# Antibody Fv mutants against a Clostridium botulinum NUMOD4 domain-containing protein

Target sequence: MNEIWKEIDGFRNIYYISNLGRVLSFKKIKNGKVMQGTIDKDGYMQVGLTNKKGKKFKKKIHRLVTKVFIPNPNNLPQVNHIDGNKLNNNINNL

Starting Fv, with each chain numbered sequentially: VH: EVQLVQSGAEVKKPGESLKISCQAFGYTFTDYDIEWIRQMPGQGLEWIGLIRLKVSGKNYNENFKGQATLSADKSSSTAYLQWSSLKASDTAMYFCAREIDGEERNDALAYWGQGTMVTVSS VL: DVVMTQTPLSLPVTPGEPASISCTSGQSLLDSDGDTELHWYLQKPGQSPKLLIYKASNRASGVPDRFSGSGSGTDFTLKISRVEAEDVGVYFCSQTLDDPETFGQGTKLEIK

The two are predicted to dock like this:
Amino acid sequence: MNEIWKEIDGFRNIYYISNLGRVLSFKKIKNGKVMQGTIDKDGYMQVGLTNKKGKKFKKKIHRLVTKVFIPNPNNLPQVNHIDGNKLNNNINNL
Amino acid sequence: EVQLVQSGAEVKKPGESLKISCQAFGYTFTDYDIEWIRQMPGQGLEWIGLIRLKVSGKNYNENFKGQATLSADKSSSTAYLQWSSLKASDTAMYFCAREIDGEERNDALAYWGQGTMVTVSS
Amino acid sequence: DVVMTQTPLSLPVTPGEPASISCTSGQSLLDSDGDTELHWYLQKPGQSPKLLIYKASNRASGVPDRFSGSGSGTDFTLKISRVEAEDVGVYFCSQTLDDPETFGQGTKLEIK
Repeated sequence: MNEIWKEIDGFRNIYYISNLGRVLSFKKIKNGKVMQGTIDKDGYMQVGLTNKKGKKFKKKIHRLVTKVFIPNPNNLPQVNHIDGNKLNNNINNL
Repeated sequence: EVQLVQSGAEVKKPGESLKISCQAFGYTFTDYDIEWIRQMPGQGLEWIGLIRLKVSGKNYNENFKGQATLSADKSSSTAYLQWSSLKASDTAMYFCAREIDGEERNDALAYWGQGTMVTVSS
Repeated sequence: DVVMTQTPLSLPVTPGEPASISCTSGQSLLDSDGDTELHWYLQKPGQSPKLLIYKASNRASGVPDRFSGSGSGTDFTLKISRVEAEDVGVYFCSQTLDDPETFGQGTKLEIK
């Protein structure tokens, strides 16, 4: 499956999310740096993002992937990991 | 060494479309963003947008959203600016530019194409 | 959009004398990493812009040391310690902190 990158809302030209659940940062490194992320208290992968003005946000990767790549016309509030592995944020698993 | 070569000058009528090319030489094309800037006669510089070739990401100046389209052909190391429905006020010199060398993020534009003059006459 | 204001707009200079160009931004250009996203360009007649100074004070490769940049926050200065004939052209400041990237109106430097 070819990896497709799209901008993360609110972070134009800084952070991108892929359909494979990777986050790429162009904040400091010209060719991008894949962010490693951390695991929250509930076992979900999260990443710390900083906008150009220095404000910090924590974002759940599964929510970033589904918001960008999966239509949710009924605005359903939760995302399900199909294989039960909360660290597997490939679009095929959400 | 690093060089950006743009397509030649064009004379257009209002309502016509435009496609300008910018061919890159002397570096790995996908390692750097390509930015587009225009300069109307006797006036300052306006940023049109950029294409981040590593991820094919595109950012546009809101004033040109819906008119400008950025694209690239990675196999020929060529970036393109397309402009739909030209107006006389779109008469300008159009430049492509590449960011300064280095691994760390630096948005300064060290390399510029020679410019493409586009004249839109009614 | 971040407004970039340059003064003066026209700058006649006697060769060998210093020149100074001011650039003021509508908001601070200090980014979250402590860098100042302010750059200076020279466009000689009939040519493309050429990068002179990046991130407020760093000279680009090949730029003579008679060019220097200073300032922080919203107020920036480009100085030429001794103007030479090849320095003729239009000088632009630009900011890359916020989208869209914006440029000052330009300062036309001429030899009188």

All structures and binding effects here were computed, and none has been tested experimentally.

## 1. Heavy-chain K54V

Heavy-chain K54, in CDR-H2, lay against target F26 and N31. K54V was expected to leave the complex about as stable, so the starting design remained the incumbent. Valine kept the F26 contact and lost N31, suggesting that lysine's charge added little.

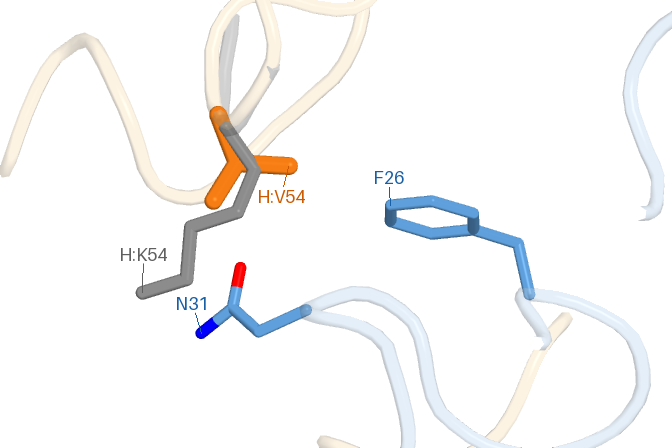
Heavy-chain K54V beside target F26 and N31, with the old side chain gray, the new one orange and target residues blue. Here and below, any dashes link polar atoms that lie close in one sampled model; the text goes by what most predictions agree on, which may be fewer bonds.

## 2. Heavy-chain K54V and light-chain L97F

K54V was paired with a CDR-L3 mutation at light-chain L97, which only grazed target K52. The predicted effect on binding was favorable, and this mutant became the incumbent. F97 rested against target K52 and K53, while heavy-chain L50 lost touch with target N13. Since K54V alone was neutral, the gain probably came from the ring covering the lysines' hydrocarbon stems.

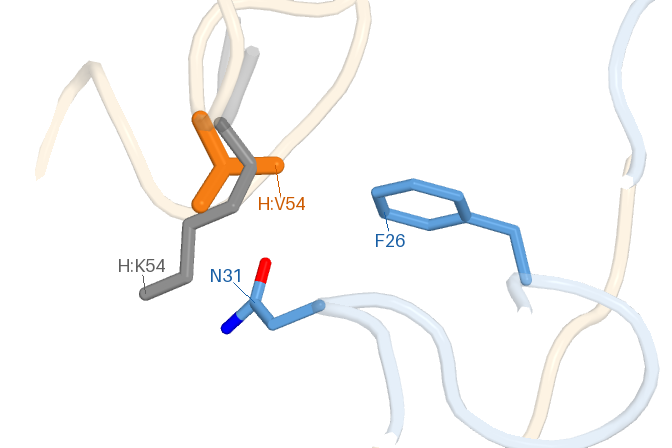
Heavy-chain K54V with target F26 and N31.

## 3. Heavy-chain R52K and R105E

Heavy-chain R52 (CDR-H2) hydrogen-bonded to target N13 and leaned on Y16 and F26. Heavy-chain R105 (CDR-H3) bonded to the target backbone at N13, F26 and K28, though it sat near the like charge of target K52. The modeled hold became far looser, and the pair was dropped. No reliable pose emerged. Glutamate's side chain cannot donate arginine's hydrogen bonds, but this mutant alone could not separate the two mutations.

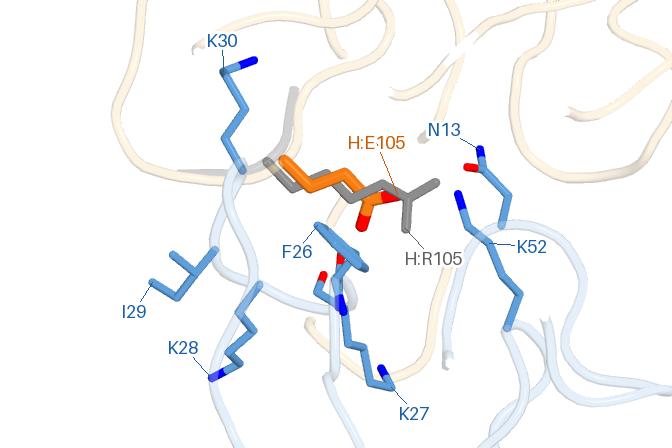
Heavy-chain R105E overlaid on the incumbent's pose, with target N13, F26, K27, K28, I29, K30 and K52.

## 4. Heavy-chain D31L and G102R

Heavy-chain D31 (CDR-H1) brushed target K30 and N31, and G102 (CDR-H3) brushed K30. The pair was expected to weaken the complex greatly and was discarded. The binding pose became uncertain. Removing an acid and adding a base beside a lysine-rich loop may have been costly, as may losing glycine's flexibility.

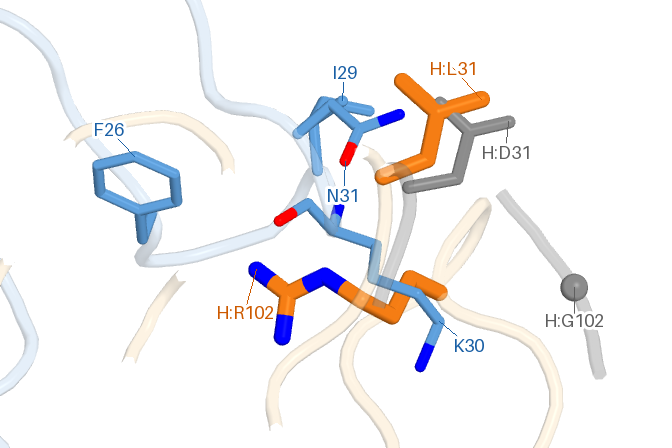
Heavy-chain G102R and D31L overlaid on the incumbent's pose, with target F26, I29, K30 and N31.

## 5. Heavy-chain R52E and E99M

Heavy-chain R52 engaged target N13, Y16 and F26, while E99 (CDR-H3) formed a salt bridge with target K30. The predicted effect was strongly unfavorable, so the incumbent stayed. There was no dependable pose to inspect. Methionine cannot form that bridge, and glutamate may fit poorly beside the aromatic rings, but neither mutation was isolated.

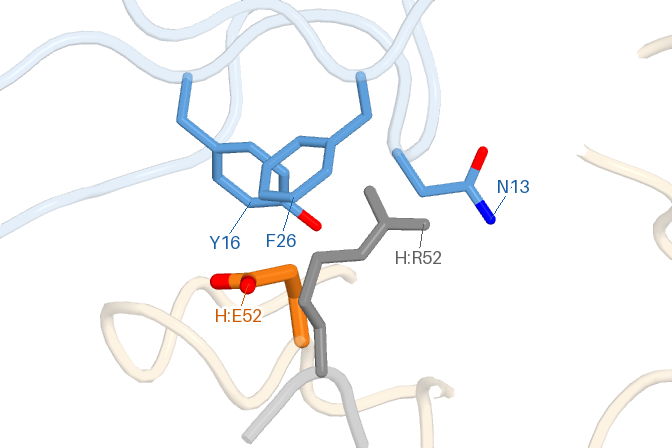
Heavy-chain R52E with target N13, Y16 and F26.

## 6. Heavy-chain N59Y

Heavy-chain N59, in CDR-H2, hydrogen-bonded to target E7 and N13 and touched R12. N59Y loosened the modeled hold and was not kept. Tyrosine bonded to target E7 and Y16 and lay against E7, R12 and N13. That added surface may not have repaid the lost N13 hydrogen bond.

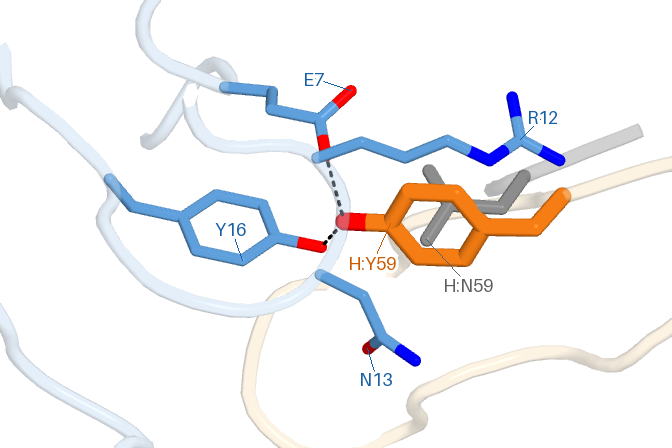
Heavy-chain N59Y with target E7, R12, N13 and Y16.

## 7. Heavy-chain R52N and E103F

Heavy-chain R52 bonded to both the side chain and backbone of target N13, and E103 (CDR-H3) paired backbone to backbone with target K30. The complex was expected to be about as stable, leaving the incumbent in place. N52 kept the N13 side-chain bond and the aromatic contacts, while F103 kept the backbone pairing and reached target I29. Heavy-chain D33 gained a bond to target N13, but heavy-chain E99 lost its salt bridge, so gains and losses may have canceled.

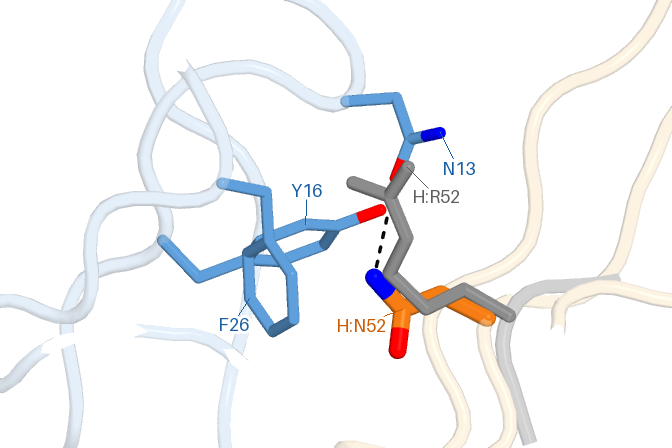
Heavy-chain R52N with target N13, Y16 and F26.

## 8. Heavy-chain R52K

Heavy-chain R52, with its contacts to target N13, Y16 and F26, was now mutated alone. The predicted effect was favorable, making this the incumbent. Lysine kept the aromatic contacts and the N13 side-chain bond but lost the backbone bond, so the contacts do not explain the gain. The result did point to R105E as the likely problem in mutant 3.

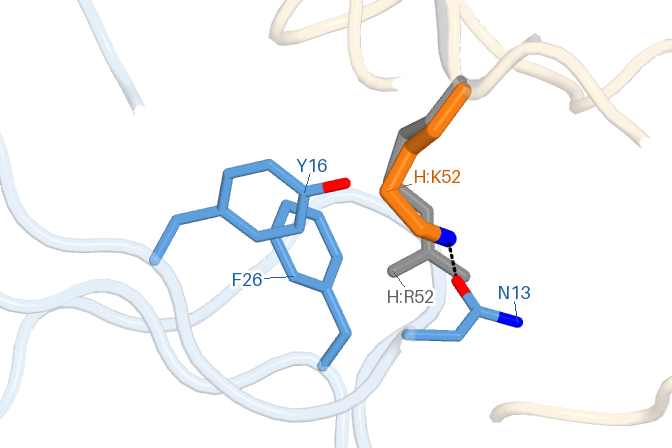
Heavy-chain R52K with target N13, Y16 and F26.

## 9. Light-chain F97Y

Light-chain F97 covered target K52 and K53. With F97Y the modeled hold was neither tighter nor looser, and phenylalanine stayed. Tyrosine touched only K52, which light-chain D31 now also reached. The hydroxyl apparently offered no net benefit.

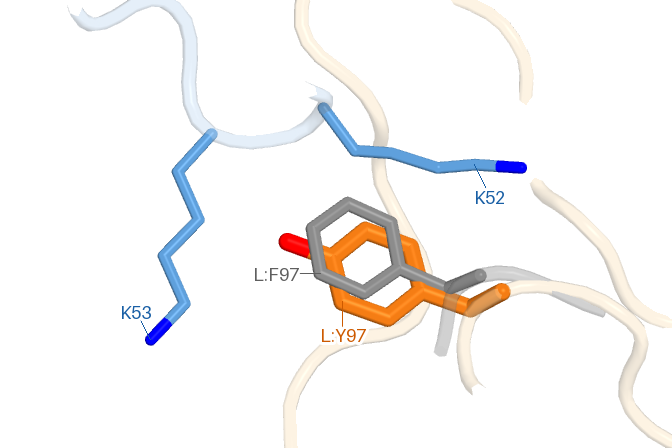
Light-chain F97Y with target K52 and K53.

## 10. Heavy-chain V55A and light-chain F97V

Heavy-chain V55 (CDR-H2) nestled against target W5, Y16 and F26, and light-chain F97 against target K52 and K53. The pair was expected to weaken the complex greatly and was set aside. A55 lost Y16, and V97 only skimmed K52. Reduced nonpolar contact at either site could be responsible, despite a new salt bridge from light-chain D98 to target K53.

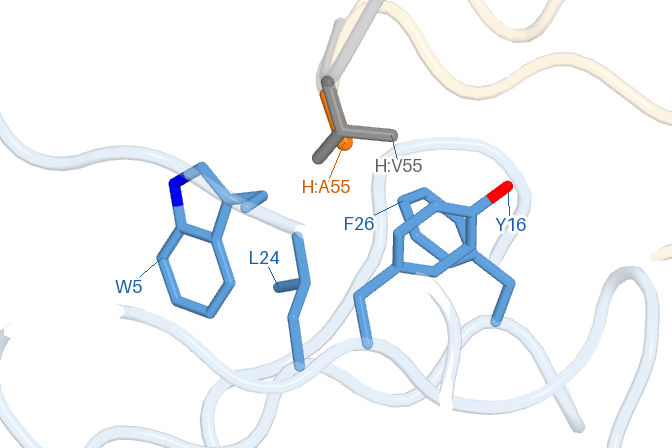
Heavy-chain V55A with target W5, Y16, L24 and F26.

## 11. Heavy-chain E103K and light-chain D99L

Heavy-chain E103 met target K30 through its backbone, and light-chain D99 (CDR-L3) formed a salt bridge with target R12. The predicted effect was favorable, and both mutations entered the incumbent. K103 kept the backbone pairing, while L99 lay along R12 and bonded to it through its own backbone. Target K52 switched salt-bridge partners from heavy-chain D107 to light-chain E37. The R12 bridge seemed dispensable, though neither mutation could be credited alone.

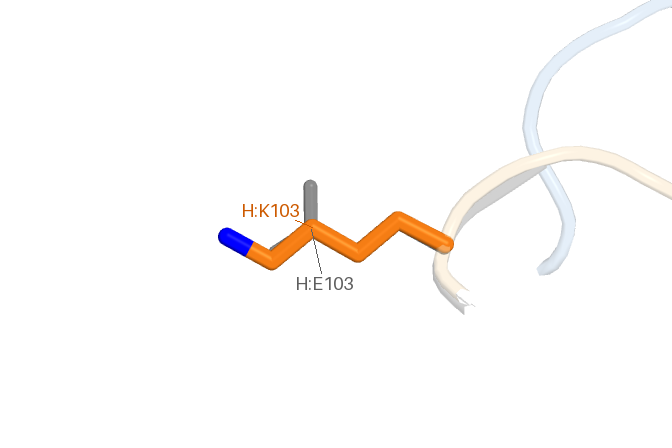
Heavy-chain E103K, with no target residue near enough to draw.

## 12. Heavy-chain K52S and light-chain F97W

Heavy-chain K52 engaged target N13, Y16 and F26, while light-chain F97 lay on target K52 and K53. The modeled hold became much looser, and neither mutation was retained. No trustworthy pose was found. Serine may have been too short for its partners, or tryptophan too bulky for its site.

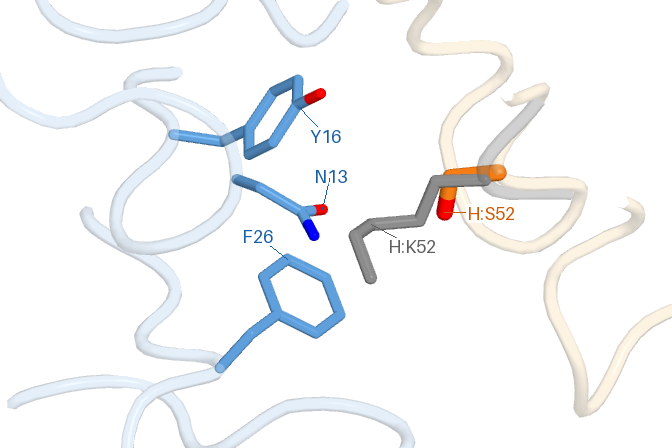
Heavy-chain K52S overlaid on the incumbent's pose, with target N13, Y16 and F26.

## 13. Light-chain D33N

Light-chain D33, in CDR-L1, formed a salt bridge with target K27 and touched K28. D33N was expected to leave the complex essentially unchanged and was not adopted. Asparagine still touched K28 and hydrogen-bonded to the side chain and backbone of K27, plausibly compensating for the lost charge.

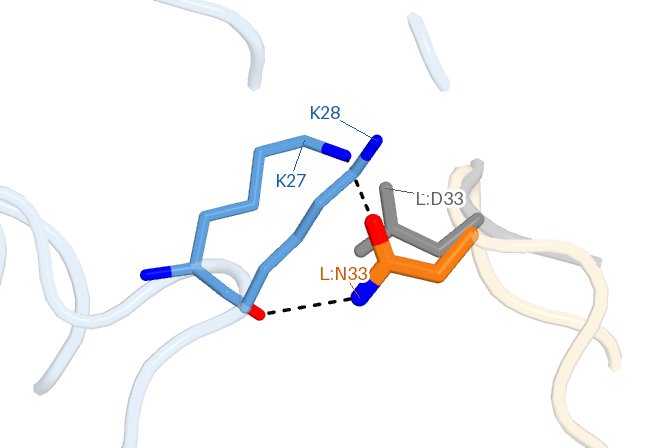
Light-chain D33N with target K27 and K28.

## 14. Heavy-chain G57L and light-chain L99F

Heavy-chain G57 (CDR-H2) made glancing contact with target Y16, and light-chain L99 lay along target R12. The predicted effect was unfavorable, so the incumbent stood. L57 reached target W5, K6 and Y16, and F99 added target N13, while heavy-chain R105 slipped off target K27. Crowding or loop strain may have outweighed the extra contact.

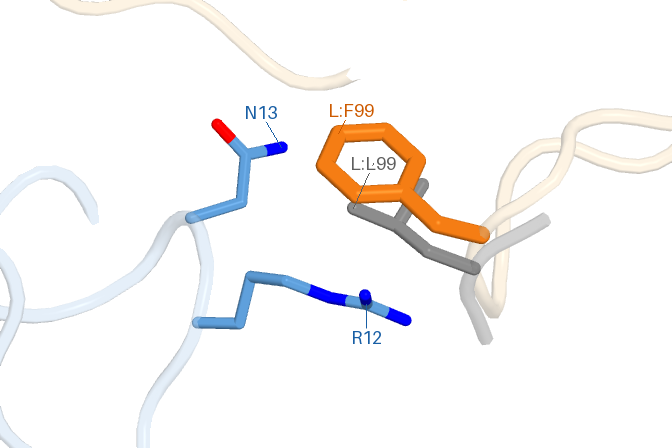
Light-chain L99F with target R12 and N13.

## 15. Heavy-chain N106K and light-chain L30R

Heavy-chain N106 (CDR-H3) grazed target K30, and light-chain L30 (CDR-L1) had no lasting target contact. The modeled hold stayed about the same, and the pair was not carried forward. Neither new residue consistently reached the target, probably explaining why the added positive charge was tolerated.

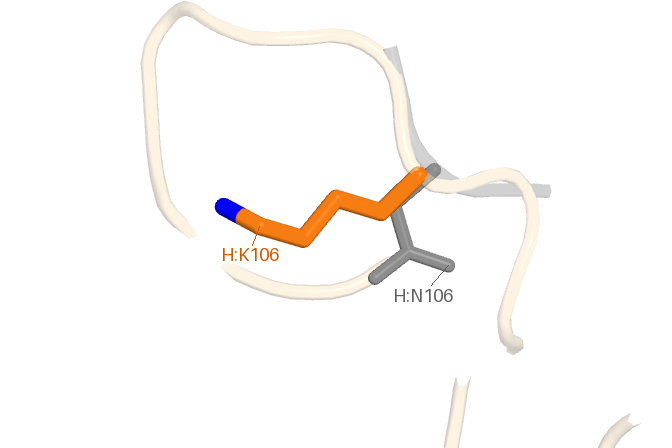
Heavy-chain N106K, with no target residue within drawing range.

## 16. Heavy-chain K52L and V55I

Heavy-chain K52 hydrogen-bonded to target N13 and, like V55, touched Y16 and F26. V55 also touched target W5. The pair was expected to weaken the complex greatly and was rejected. L52 kept the aromatic contacts but lost the N13 bond, and I55 additionally reached target L24. Light-chain S32 and D33 also lost contacts. The missing bond or isoleucine's bulk could have been the cause.

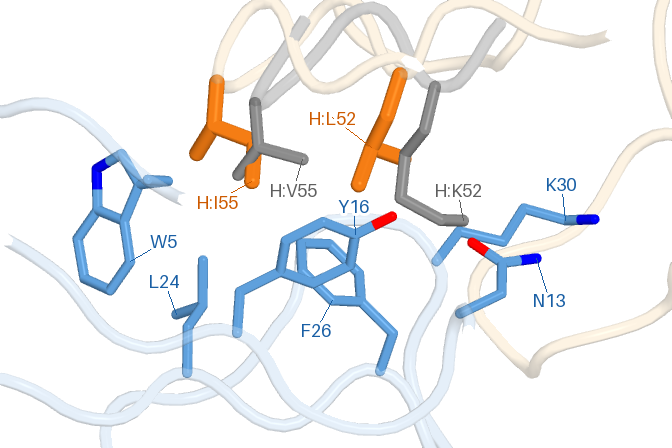
Heavy-chain V55I and K52L with target W5, N13, Y16, L24, F26 and K30.

## What the predictions favor

The best design was mutant 11, carrying heavy-chain R52K, K54V and E103K with light-chain L97F and D99L. It had a confidently modeled interface and was predicted to bind far better than the start.

Final sequence: VH: EVQLVQSGAEVKKPGESLKISCQAFGYTFTDYDIEWIRQMPGQGLEWIGLIKLVVSGKNYNENFKGQATLSADKSSSTAYLQWSSLKASDTAMYFCAREIDGKERNDALAYWGQGTMVTVSS VL: DVVMTQTPLSLPVTPGEPASISCTSGQSLLDSDGDTELHWYLQKPGQSPKLLIYKASNRASGVPDRFSGSGSGTDFTLKISRVEAEDVGVYFCSQTFDLPETFGQGTKLEIK

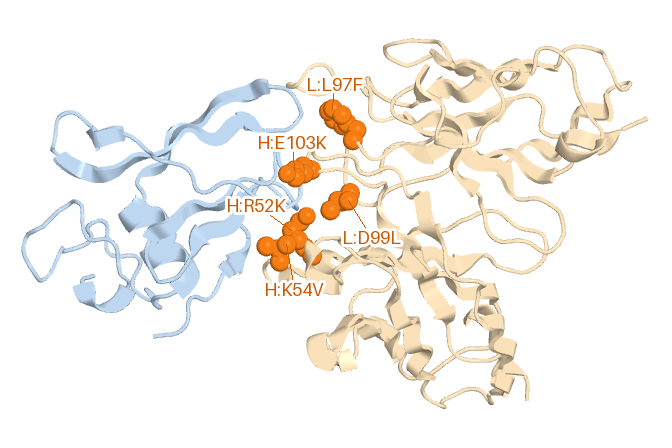
The final complex, with the target pale blue, the binder pale orange and side chains that differ from the start as orange spheres.

At the target's aromatic patch of W5, Y16 and F26, the predictions favor valine at heavy-chain 55 and a residue at heavy-chain 52 that can also hydrogen-bond to target N13, preferably lysine. Heavy-chain 54 accepts valine or lysine, and heavy-chain 59 prefers asparagine to tyrosine beside target E7.

Along the target's K27 to K30 loop, they favor keeping heavy-chain R105 for its backbone bonds, heavy-chain E99 opposite K30, and aspartate or asparagine at light-chain 33. Heavy-chain 103 binds through its backbone in the models and tolerates varied side chains. Phenylalanine or tyrosine at light-chain 97 suits target K52, and leucine at light-chain 99 fits along target R12.

The predictions argue against reversing the charge of heavy-chain 105, shrinking heavy-chain 55 and light-chain 97 together, or adding bulk merely to gain contact. Most of these warnings rest on paired mutations, so the individual causes remain uncertain.